# A Nanobody against the Antitoxin AbiGi

The target is the abortive phage resistance protein AbiGi, an antitoxin from Gammaproteobacteria; the sequence shown may be one domain of it.

Target: MPAKSHTLFHFTRSSGTLKSILKNGFWPRYCLEDIKWIEDEDNEFVAYPMVCFCDIPLSRVEEHVGFYGEFGLGLTKEWALKNGMTPVHYISQTSELPKSYNTLVDLLGESDKKDQGWEVLRFMLAHTKPLEGRMSVSGELINKEFHQESEWRYIARNENIHDTIVGNDYKTQEFIEGRNNETKRFCMLKFLPSDIKYIFVRNDSDIPEIIKFIQSELGGYPLNDVLLLISRVTSLESIRNDV

Starting nanobody, numbered sequentially along the chain: QVQLVESGGGLVQAGDSLRLSCAASGRLSAFYAFGWFRQALGKEREFVAVIGWGSDSTYYTDSVKGRFTISRDNAKNTVYLQMNSLKPEDTAVYYCARYFRLSGPLSEFDRYPDYWGQGTQVTVSS

This is the structural model for those sequences.
């Protein structure tokens, strides 16, 4: 039977971040995306406020944790669709699509609804990636084949936040954190215990800590929901030992 | 690499007209917009007008509406500021600036310029 995923995974590097997600939901933060594929030599990156998920089968989770972290959550695709998430549109840089975006930009300049069109275009571009490109990891550029990530994305939109951050503005940590605080205030992505299919921790020794956290901080939910959530906790250490 | 070179400044009398030009080098696409800022002696630099490179979308500060017109000539890679009915308070150094439109709408331009010209002096005598 072909592998079929019903779950989207989000990984993180620390139990502290996992606990914050469990308590408060996902925090859309401004993430750099390579935009050189749309012919901009001088503005090579744009940051969009987003939360990213991997659409992979459970059997492939181990492939991703080395890069993204050994703590994580698996959420249902039903929850993702309810929140308007969609797979990233991966394009070939040698196709006609980059040129088509430039043509669309020119046509927007002739439209009576220019500002609305620009907002729509930015939203579409926030869901589009080349097949491969550059990304910034700890301030260092690396090349990556993006389409192998099978990414789904939540792009935050709200009248009180900015759609993008570009160029020099992204290099200033105080500025970025100011923008991230706006998305924390207006755009947190929420879920219920029943939306969670898996909770991953690094080692078996992390399990009691997470269970105690769930009991103490999420105990306001119905008891059966909390008990089921606790049953979703497993360690990557345990999974590795059975393969 | 982008360079912006202003020209057309000078000394004129109140009520006169003057046309500033900003010649841009480098790659230009519909993703860019160009604007004019000015700085009077002892004051902060202030926004005057902006136009999209691939569109006729414009935005002006209130004090120049109806008197100043921003325009472009894509074949010459040039942006213009036609200044009519000049007043002594229009006296300033005028700067051309460029910004990337994916940063946000034209109405929020004040935080977006990534390249600036060297400026051209406009002096309006009473």
């Amino acid at each position: 039977m072909p592998a079929k995923s019903h779950t989207l995974f989000h990984f993180t590097r620390s139990s502290g971040t996992l606990k914050s997600i469990l308590k408060n939901g996902f925090w859309p933060r401004y993430c750099l995306e390579d935009i050189k594929w749309i012919e901009d030599e001088d503005n090579e990156f744009v940051a969009y406020p987003m939360v990213c998920f991997c659409d992979i089968p459970l059997s492939r989770v181990e492939e991703h944790v080395g890069f993204y972290g050994e703590f994580g959550l698996g959420l249902t695709k039903e929850w993702a669709l309810k929140n308007g998430m969609t797979p990233v549109h991966y394009i070939s840089q040698t196709s006609e699509l980059p040129k088509s975006y430039n043509t669309l930009v020119d046509l927007l300049g002739e439209s009576d609804k220019k500002d609305q069109g620009w907002e729509v275009l930015r939203f579409m571009l926030a869901h589009t990636k080349p097949l491969e490109g550059r990304m910034s990891v700890s301030g260092e550029l690396i090349n990556k084949e993006f389409h192998q990530e099978s990414e789904w994305r939540y792009i935050a939109r709200n009248e009180n936040i900015h759609d993008t951050i570009v160029g020099n503005d992204y290099k200033t940590q105080e500025f970025i954190e100011g923008r991230n605080n706006e998305t924390k205030r207006f755009c947190m992505l929420k879920f219920l215990p029943s939306d969670i299919k898996y909770i991953f921790v690094r080692n078996d020794s992390d399990i009691p800590e997470i269970i105690k956290f769930i009991q103490s901080e999420l105990g306001g939910y119905p008891l059966n929901d909390v008990l089921l959530l606790i049953s979703r906790v497993t360690s990557l250490e345990s999974i590795r030992n059975d393969v | 690499q982008v360079q912006l070179v202003e020209s057309g400044g000078g000394l004129v009398q109140a009520g006169d007209s003057l046309r500033l030009s900003c010649a841009a080098s480098g790659r230009l696409s519909a993703f860019y917009a160009f604007g004019w800022f000015r700085q009077a002696l002892g004051k902060e630099r202030e926004f005057v007008a902006v136009i999209g490179w691939g569109s006729d979308s414009t935005y002006y500060t209130d004090s120049v509406k109806g008197r100043f017109t921003i325009s472009r000539d894509n074949a010459k890679n040039t942006v213009y500021l036609q200044m009519n009915s000049l007043k002594p308070e229009d006296t300033a150094v005028y700067y051309c600036a460029r910004y990337f439109r994916l940063s946000g709408p034209l109405s929020e331009f004040d935080r977006y310029p990534d390249y600036w010209g060297q400026g051209t002096q406009v002096t309006v005598s009473s």

Nothing here was measured: the structures and every effect on binding are a model's predictions.

## CDR1 beside the target's acidic loop

The first design combined F31R in CDR1 with R111F in CDR3. It was predicted to bind better than the starting nanobody, and both substitutions were carried forward. The start had no reliably placed pose, so its contacts cannot be compared. In the new model, Arg31 formed a salt bridge with the target's Asp40 and hydrogen bonds with Asn102 and the backbone of Ile38, while Phe111 had no lasting contact. The likely reason is charge: arginine can pair with an acidic residue, and phenylalanine cannot. The two changes were not separated.

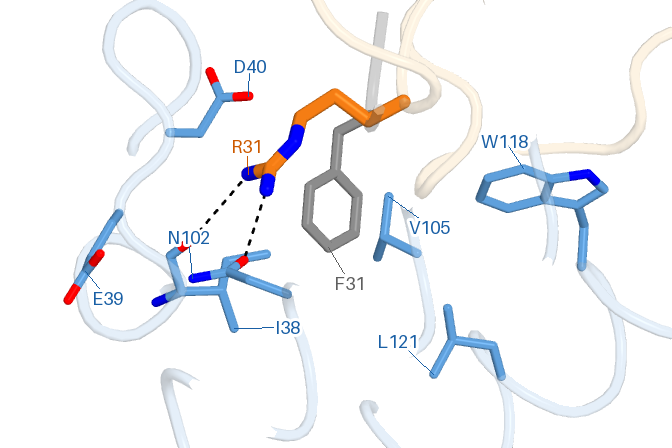
Close-up of F31R, with the old side chain in gray, the new one in orange and the target's residues, including Asp40, Asn102 and Val105, in blue. Here and below, any dashes link polar atoms that lie close in one sampled model; only those that persist from model to model count as bonds in the text.

## The CDR3 tip over Asp115, Trp118 and Arg122

Next came P105W + Y115L, both in CDR3. The pair was predicted to be tolerated, with binding about equal to the incumbent's, and was not kept. Pro105 had made only slight contact with the target's Arg122; Trp105 lay against Asp115 instead. Tyr115 had grazed Asp42 and Asn168, and Leu115 lost even that. Elsewhere, Ser55 gained a side-chain hydrogen bond to the backbone of Ser111. Tryptophan added surface but no charge to answer Asp115, which may be why the extra contact brought no predicted gain.

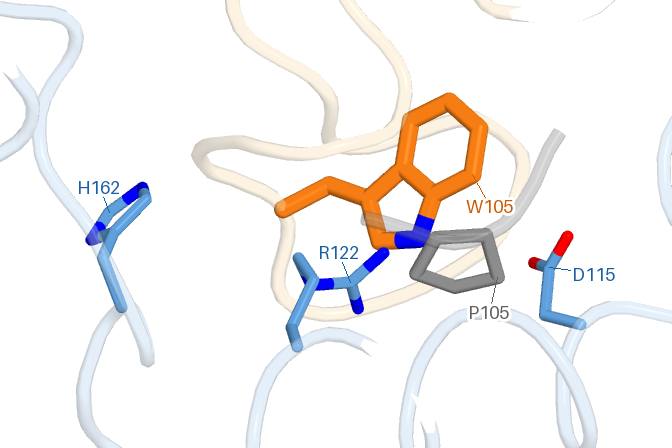
Close-up of P105W, with the old binder laid onto the new pose and the target's Asp115, Arg122 and His162 drawn.

The following design paired R101N with S103G, again in CDR3. Its predicted binding was about level with the incumbent, which stayed in place. Arg101 had packed against the target's Trp118, with a backbone hydrogen bond to Arg122; Asn101 only brushed Val166. Ser103 had packed on Val166 and hydrogen-bonded to its backbone and to Thr164, whereas Gly103 kept just a backbone hydrogen bond, now to Arg122. The pose shifted: Ala30 moved onto Trp118, and Leu102 exchanged Trp118 and Leu121 for Arg122. These gains may have offset the losses, but the contacts do not settle it.

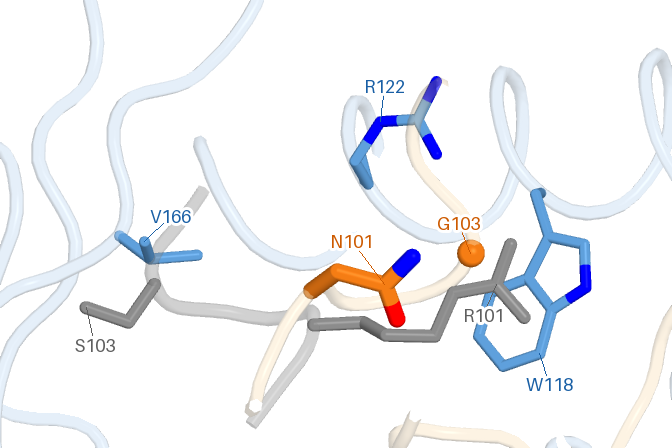
Close-up of S103G and R101N, with the old binder laid onto the new pose and the target's Trp118, Arg122 and Val166 drawn.

## The CDR3 arm and its CDR1 neighbour

R98Y + F100R + L102Y changed three CDR3 positions together. The combination was predicted to be severely damaging, and the incumbent stood. In that incumbent, Arg98 formed a salt bridge with the target's Asp42, Phe100 packed among Ile35, Asp40, Asn43 and Val46, and Leu102 covered Trp118, Leu121 and Leu125. The variant had no dependable pose, so no replacement contacts can be named. Losing the positive charge opposite Asp42 probably hurt, though the three effects cannot be divided.

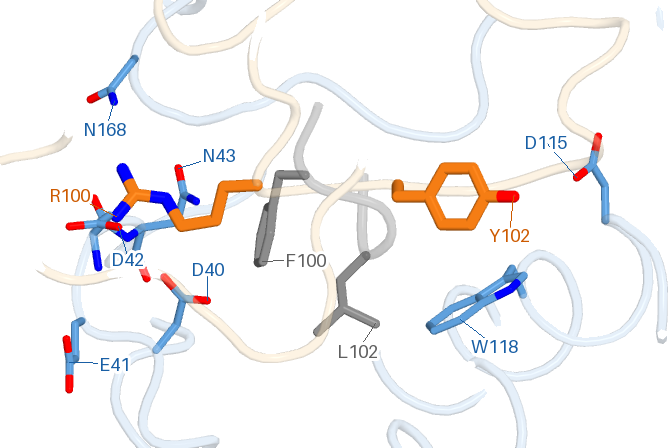
Close-up of L102Y and F100R, with the variant laid onto the earlier design's pose and target residues including Asp40, Asn43 and Trp118 drawn.

Y32H + R101H placed one histidine in CDR1 and another in CDR3. This design was predicted to bind far worse and was dropped. Tyr32 had hydrogen-bonded to the target's Asp40, while Arg101 packed on Trp118 and used its backbone to reach Arg122. Neither histidine could be placed with confidence. Histidine is smaller than either residue it replaced, so lost reach is a plausible cause, but the pair does not show which position mattered more.

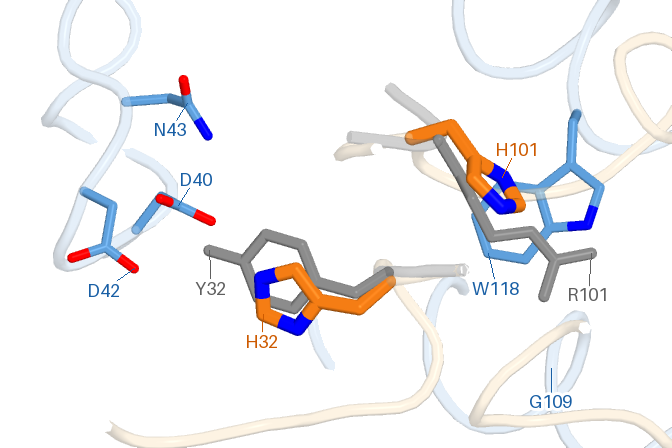
Close-up of R101H and Y32H, with the variant laid onto the earlier design's pose and target residues including Asp40, Asp42 and Trp118 drawn.

With L102F + G104K, CDR3 gained a larger nonpolar side chain and a positive charge. The modelled interface deteriorated, and neither substitution was kept. Leu102 had packed on the target's Trp118, Leu121 and Leu125; Gly104 had offered backbone hydrogen bonds to Arg122 and Thr164. The new contacts were too uncertain to read. Lysine near Arg122 would set like charges close together, a possible source of the loss, although the phenylalanine may have contributed.

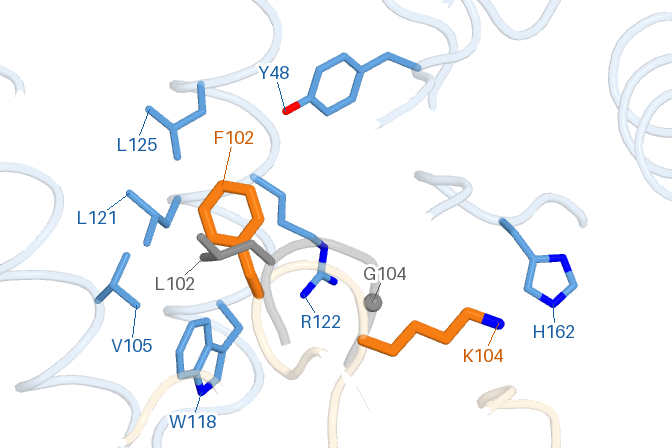
Close-up of L102F and G104K, with target residues including Trp118, Leu121, Arg122 and Leu125 drawn.

## CDR2 and CDR3 along the charged helices

G54K in CDR2 was joined with P105N in CDR3. The pair was predicted to be advantageous, and this design became the incumbent. Gly54 had barely met the target's Gly109 and Glu110, whereas Lys54 packed on Glu110. Pro105's slight contact with Arg122 gave way to Asn105, which packed on Asp115 and Glu119 and hydrogen-bonded to Glu119 and Arg122. Arg31 also packed on Val105. There were costs: Phe100 left Val46, Ser103 lost its side-chain hydrogen bonds, and the binder's Glu108 came near Glu119, a like charge. Asparagine's polar side chain probably suited these charged neighbours better than proline's, but Lys54 could also have helped.

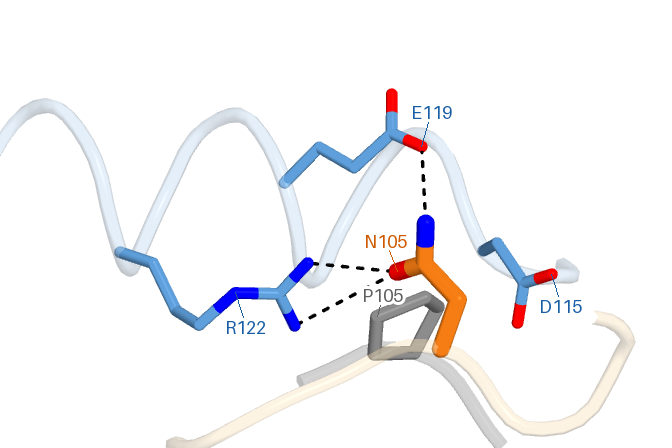
Close-up of P105N, with the target's Asp115, Glu119 and Arg122 drawn.

R31G + S107G then put glycine into CDR1 and CDR3. Predicted binding was far worse, leaving the incumbent unchanged. Arg31 had held a salt bridge with the target's Asp40, hydrogen-bonded to Asn102 and packed on Asp40 and Val105. Ser107 had hydrogen-bonded to Asp115 through both its side chain and its backbone. No trustworthy pose remained. Glycine supplies neither arginine's charge nor serine's hydroxyl, which fits the large loss without dividing it between the positions.

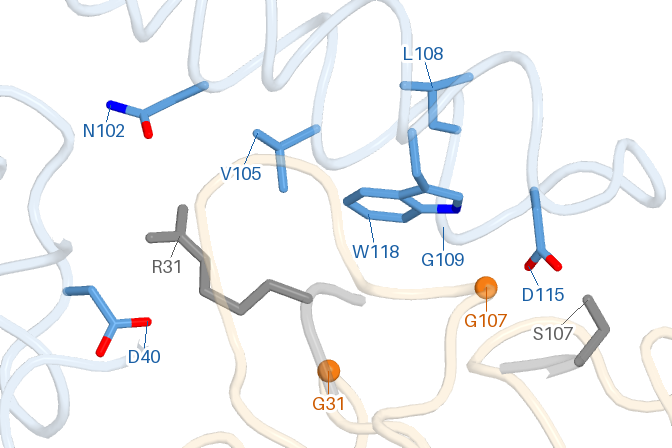
Close-up of R31G and S107G, with the variant laid onto the earlier design's pose and target residues including Asp40, Asn102 and Asp115 drawn.

Another design replaced three serines: S55H in CDR2, with S103Q + S107K in CDR3. It too was predicted to bind far worse, and the serines stayed. Ser55 had packed on the target's Glu110 and hydrogen-bonded to the backbone of Ser111; Ser103 had packed on Val166; Ser107 had made its paired hydrogen bonds to Asp115. The model could not place the replacements reliably. All three were bulkier than serine, so crowding is possible. Lysine's charge, opposite to that of Asp115, was evidently not enough to rescue the combination.

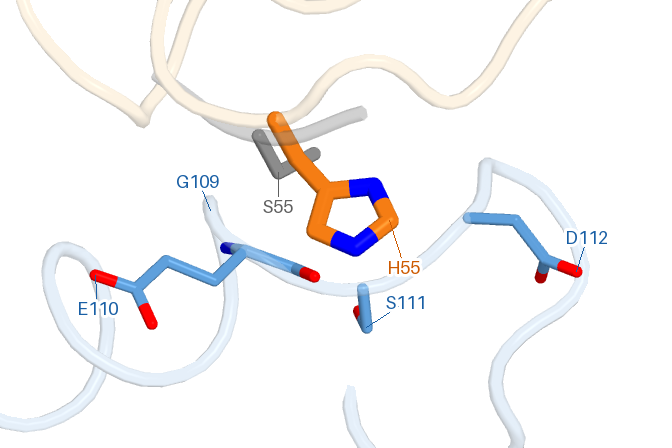
Close-up of S55H, with the target's Gly109, Glu110, Ser111 and Asp112 drawn.

## Tyr32, Phe100 and the nonpolar helix face

Y32V + L102P altered CDR1 and CDR3 together. The substitutions were predicted to be highly damaging and were discarded. Tyr32 had hydrogen-bonded to the target's Asp40, and Leu102 had packed on Trp118, Leu121 and Leu125; neither new residue had a dependable placement. Valine's side chain cannot form tyrosine's hydrogen bond, which may explain part of the loss. Proline's share is unknown.

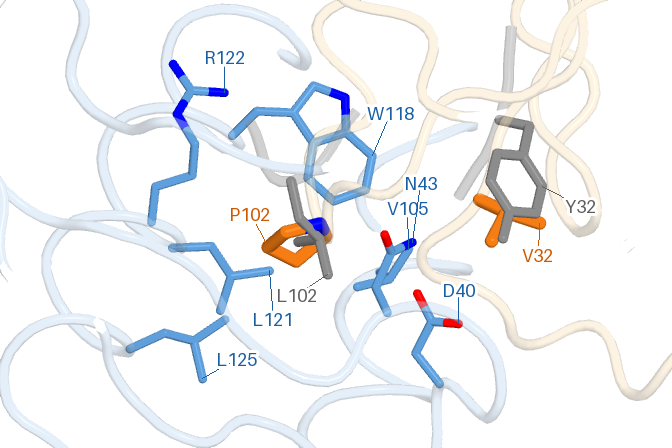
Close-up of L102P and Y32V, with target residues including Asp40, Trp118, Leu121 and Leu125 drawn.

Y32N + F100L tried a polar residue at the CDR1 position and a smaller nonpolar one in CDR3. Again the prediction was much worse binding, and the incumbent held. Besides Tyr32's hydrogen bond to Asp40, the design put at risk Phe100's packing on the target's Ile35, Asp40, Asn43 and Val166. No confident contacts replaced them. Asparagine is polar but much smaller than tyrosine, so it may not have filled the same space.

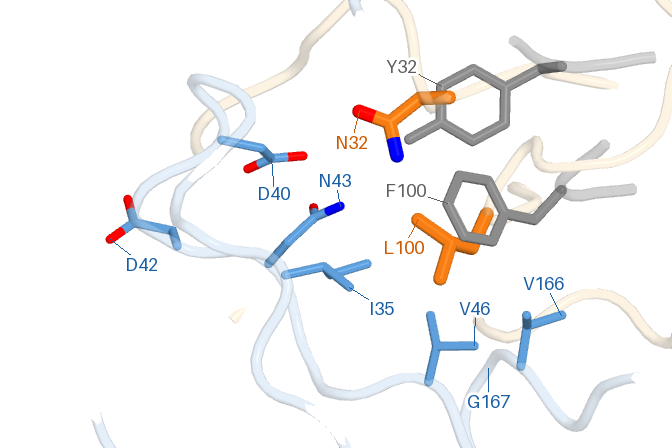
Close-up of F100L and Y32N, with target residues including Ile35, Asp40, Asn43 and Val166 drawn.

F100L returned beside R101I, both in CDR3. This pair was also predicted to bind far worse, and neither change was kept. The incumbent's Phe100 had the same packing as before, while Arg101 packed on the target's Trp118 and hydrogen-bonded to Arg122 through its backbone. The model offered no clear view of the new side chains. Leucine keeps phenylalanine's nonpolar character but not its aromatic ring, a loss that may matter here; isoleucine's part remains unresolved.

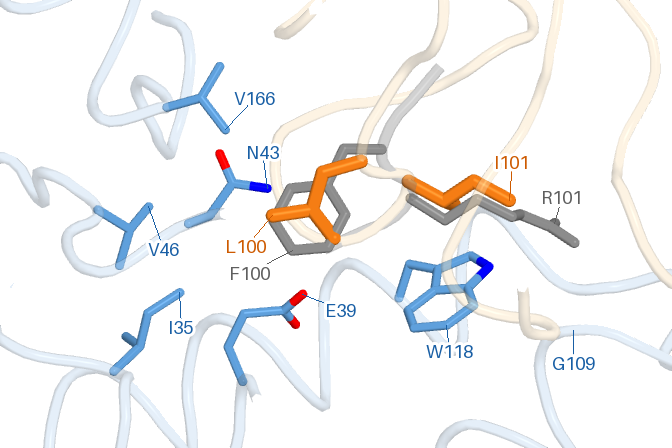
Close-up of F100L and R101I, with target residues including Ile35, Asn43, Trp118 and Val166 drawn.

Y32H was then combined with L102G. The modelled interface deteriorated sharply, and the incumbent survived. At stake were Tyr32's hydrogen bond to the target's Asp40 and Leu102's packing on Trp118, Leu121 and Leu125. With no settled pose, the new contacts are unknown. Glycine has no side chain to cover that nonpolar surface, which probably contributed.

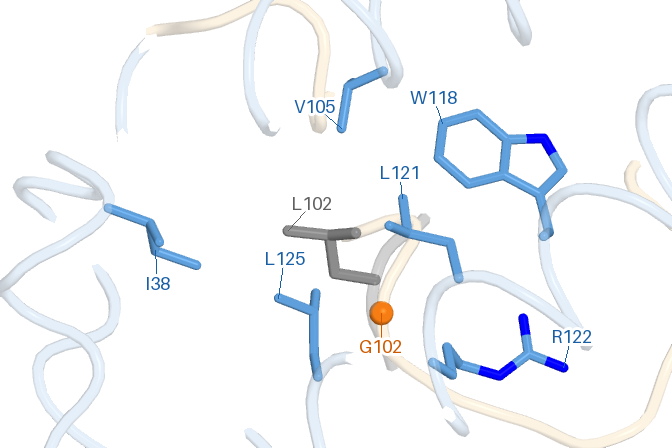
Close-up of L102G, with target residues including Trp118, Leu121, Arg122 and Leu125 drawn.

## Position 101 between Glu39 and Trp118

K54G + R101Y + F109Y restored the original CDR2 glycine and introduced two tyrosines in CDR3. The design was predicted to bind better and became the incumbent, carrying all three changes. Lys54's packing on the target's Glu110 shrank to Gly54's slight contact. Tyr101 kept the backbone hydrogen bond to Arg122 and packed on Trp118, while adding a side-chain hydrogen bond to Glu39 and packing on Glu39, Val105 and Leu125. Position 109 had no steady contact before or after. As the pose shifted, Arg31 exchanged its salt bridge with Asp40 for one with Glu39, Ser29 reached Asp106, and Val2 packed on Asp42; Phe100 left Ile35 and Asp40. Tyrosine's mix of aromatic surface and polar hydroxyl plausibly suited this site, though its effect was not isolated.

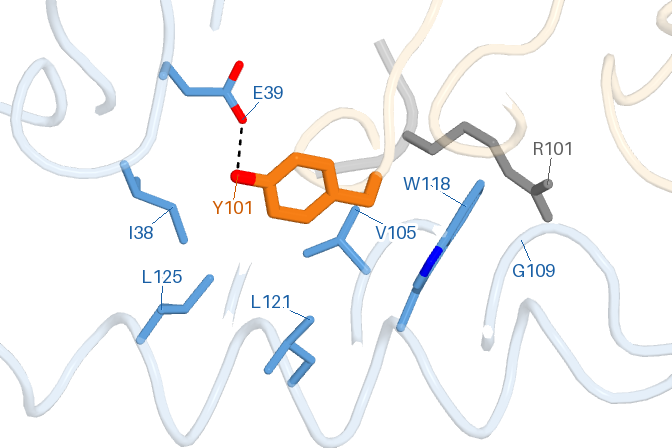
Close-up of R101Y, with target residues including Glu39, Val105, Trp118 and Leu125 drawn.

## The end of CDR3 near His162 and Phe175

F111R + Y112F restored the starting arginine at 111 and removed a hydroxyl at 112. Binding was predicted to be essentially unchanged, so the incumbent was retained. Phe111's faint contact with the target's His162 disappeared. Tyr112 had packed on Asp169 and Phe175; Phe112 only skimmed Val166, Asp169 and Arg179. Gly104 also lost its backbone hydrogen bond to Arg122, but the binder's Asp110 no longer sat near the like-charged Asp163. That relief may have balanced the losses.

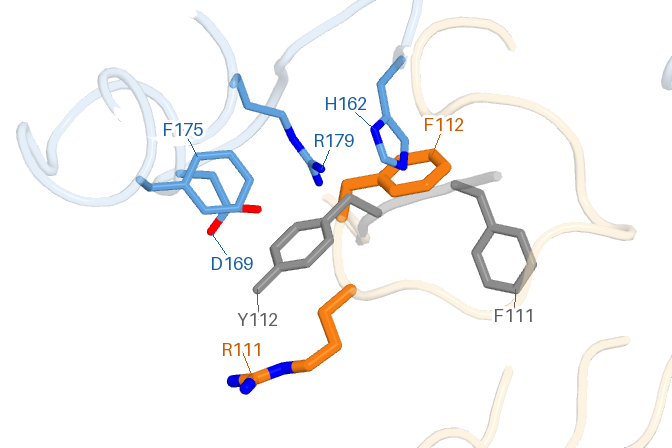
Close-up of Y112F and F111R, with the target's His162, Asp169, Phe175 and Arg179 drawn.

## The assembled interface

The best design overall was therefore the one that introduced Tyr101. Relative to the start, it carried F31R, R101Y, P105N, F109Y and R111F, and it was predicted to bind far better, with moderate confidence in its modelled interface.

Best design: QVQLVESGGGLVQAGDSLRLSCAASGRLSARYAFGWFRQALGKEREFVAVIGWGSDSTYYTDSVKGRFTISRDNAKNTVYLQMNSLKPEDTAVYYCARYFYLSGNLSEYDFYPDYWGQGTQVTVSS

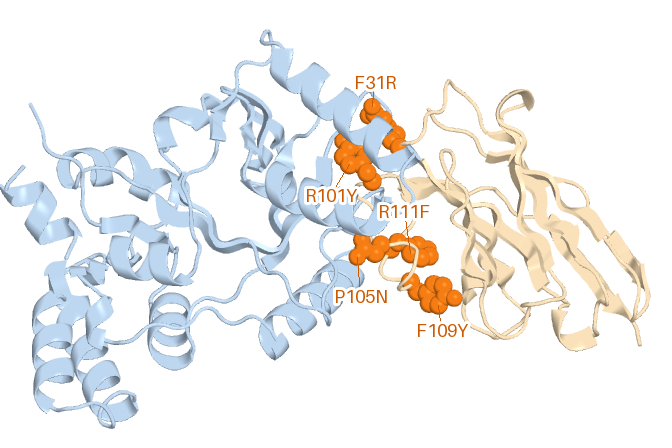
The whole final complex, with the target in pale blue, the binder in pale orange and the side chains that differ from the start shown as orange spheres.

## What this target wants from a binder

The predictions favor a positive charge at position 31, facing the target's Asp40 or, in the final pose, Glu39 and Asp106. Arginine arrived with a gain, and its loss accompanied a steep decline, though each time alongside another change. Arg98, paired with Asp42, also looks worth keeping, on thinner evidence.

Position 101 appears to favor tyrosine, which can pack on Trp118 and hydrogen-bond to Glu39. Asparagine was tolerated in one pair, while histidine and isoleucine appeared only in poor ones. Beside it, aromatic Phe100 and nonpolar Leu102 are best preserved: every design that changed either was predicted to be worse. Tyr32 deserves the same caution, since histidine, valine and asparagine all featured in failures, always with a partner.

Near Asp115 and Arg122, a small polar side chain looks suitable. Asn105 came with an improvement and stayed in the best design after Lys54 was gone, whereas tryptophan brought no gain. Ser107 is best left alone, as both glycine and lysine appeared in much poorer combinations.

Positions 111 and 112 seem more forgiving. Above all, the predictions advise against stripping charge from the residues that face the acidic loop, shrinking the side chains that cover the nonpolar helix face, or adding bulk where serines fit closely.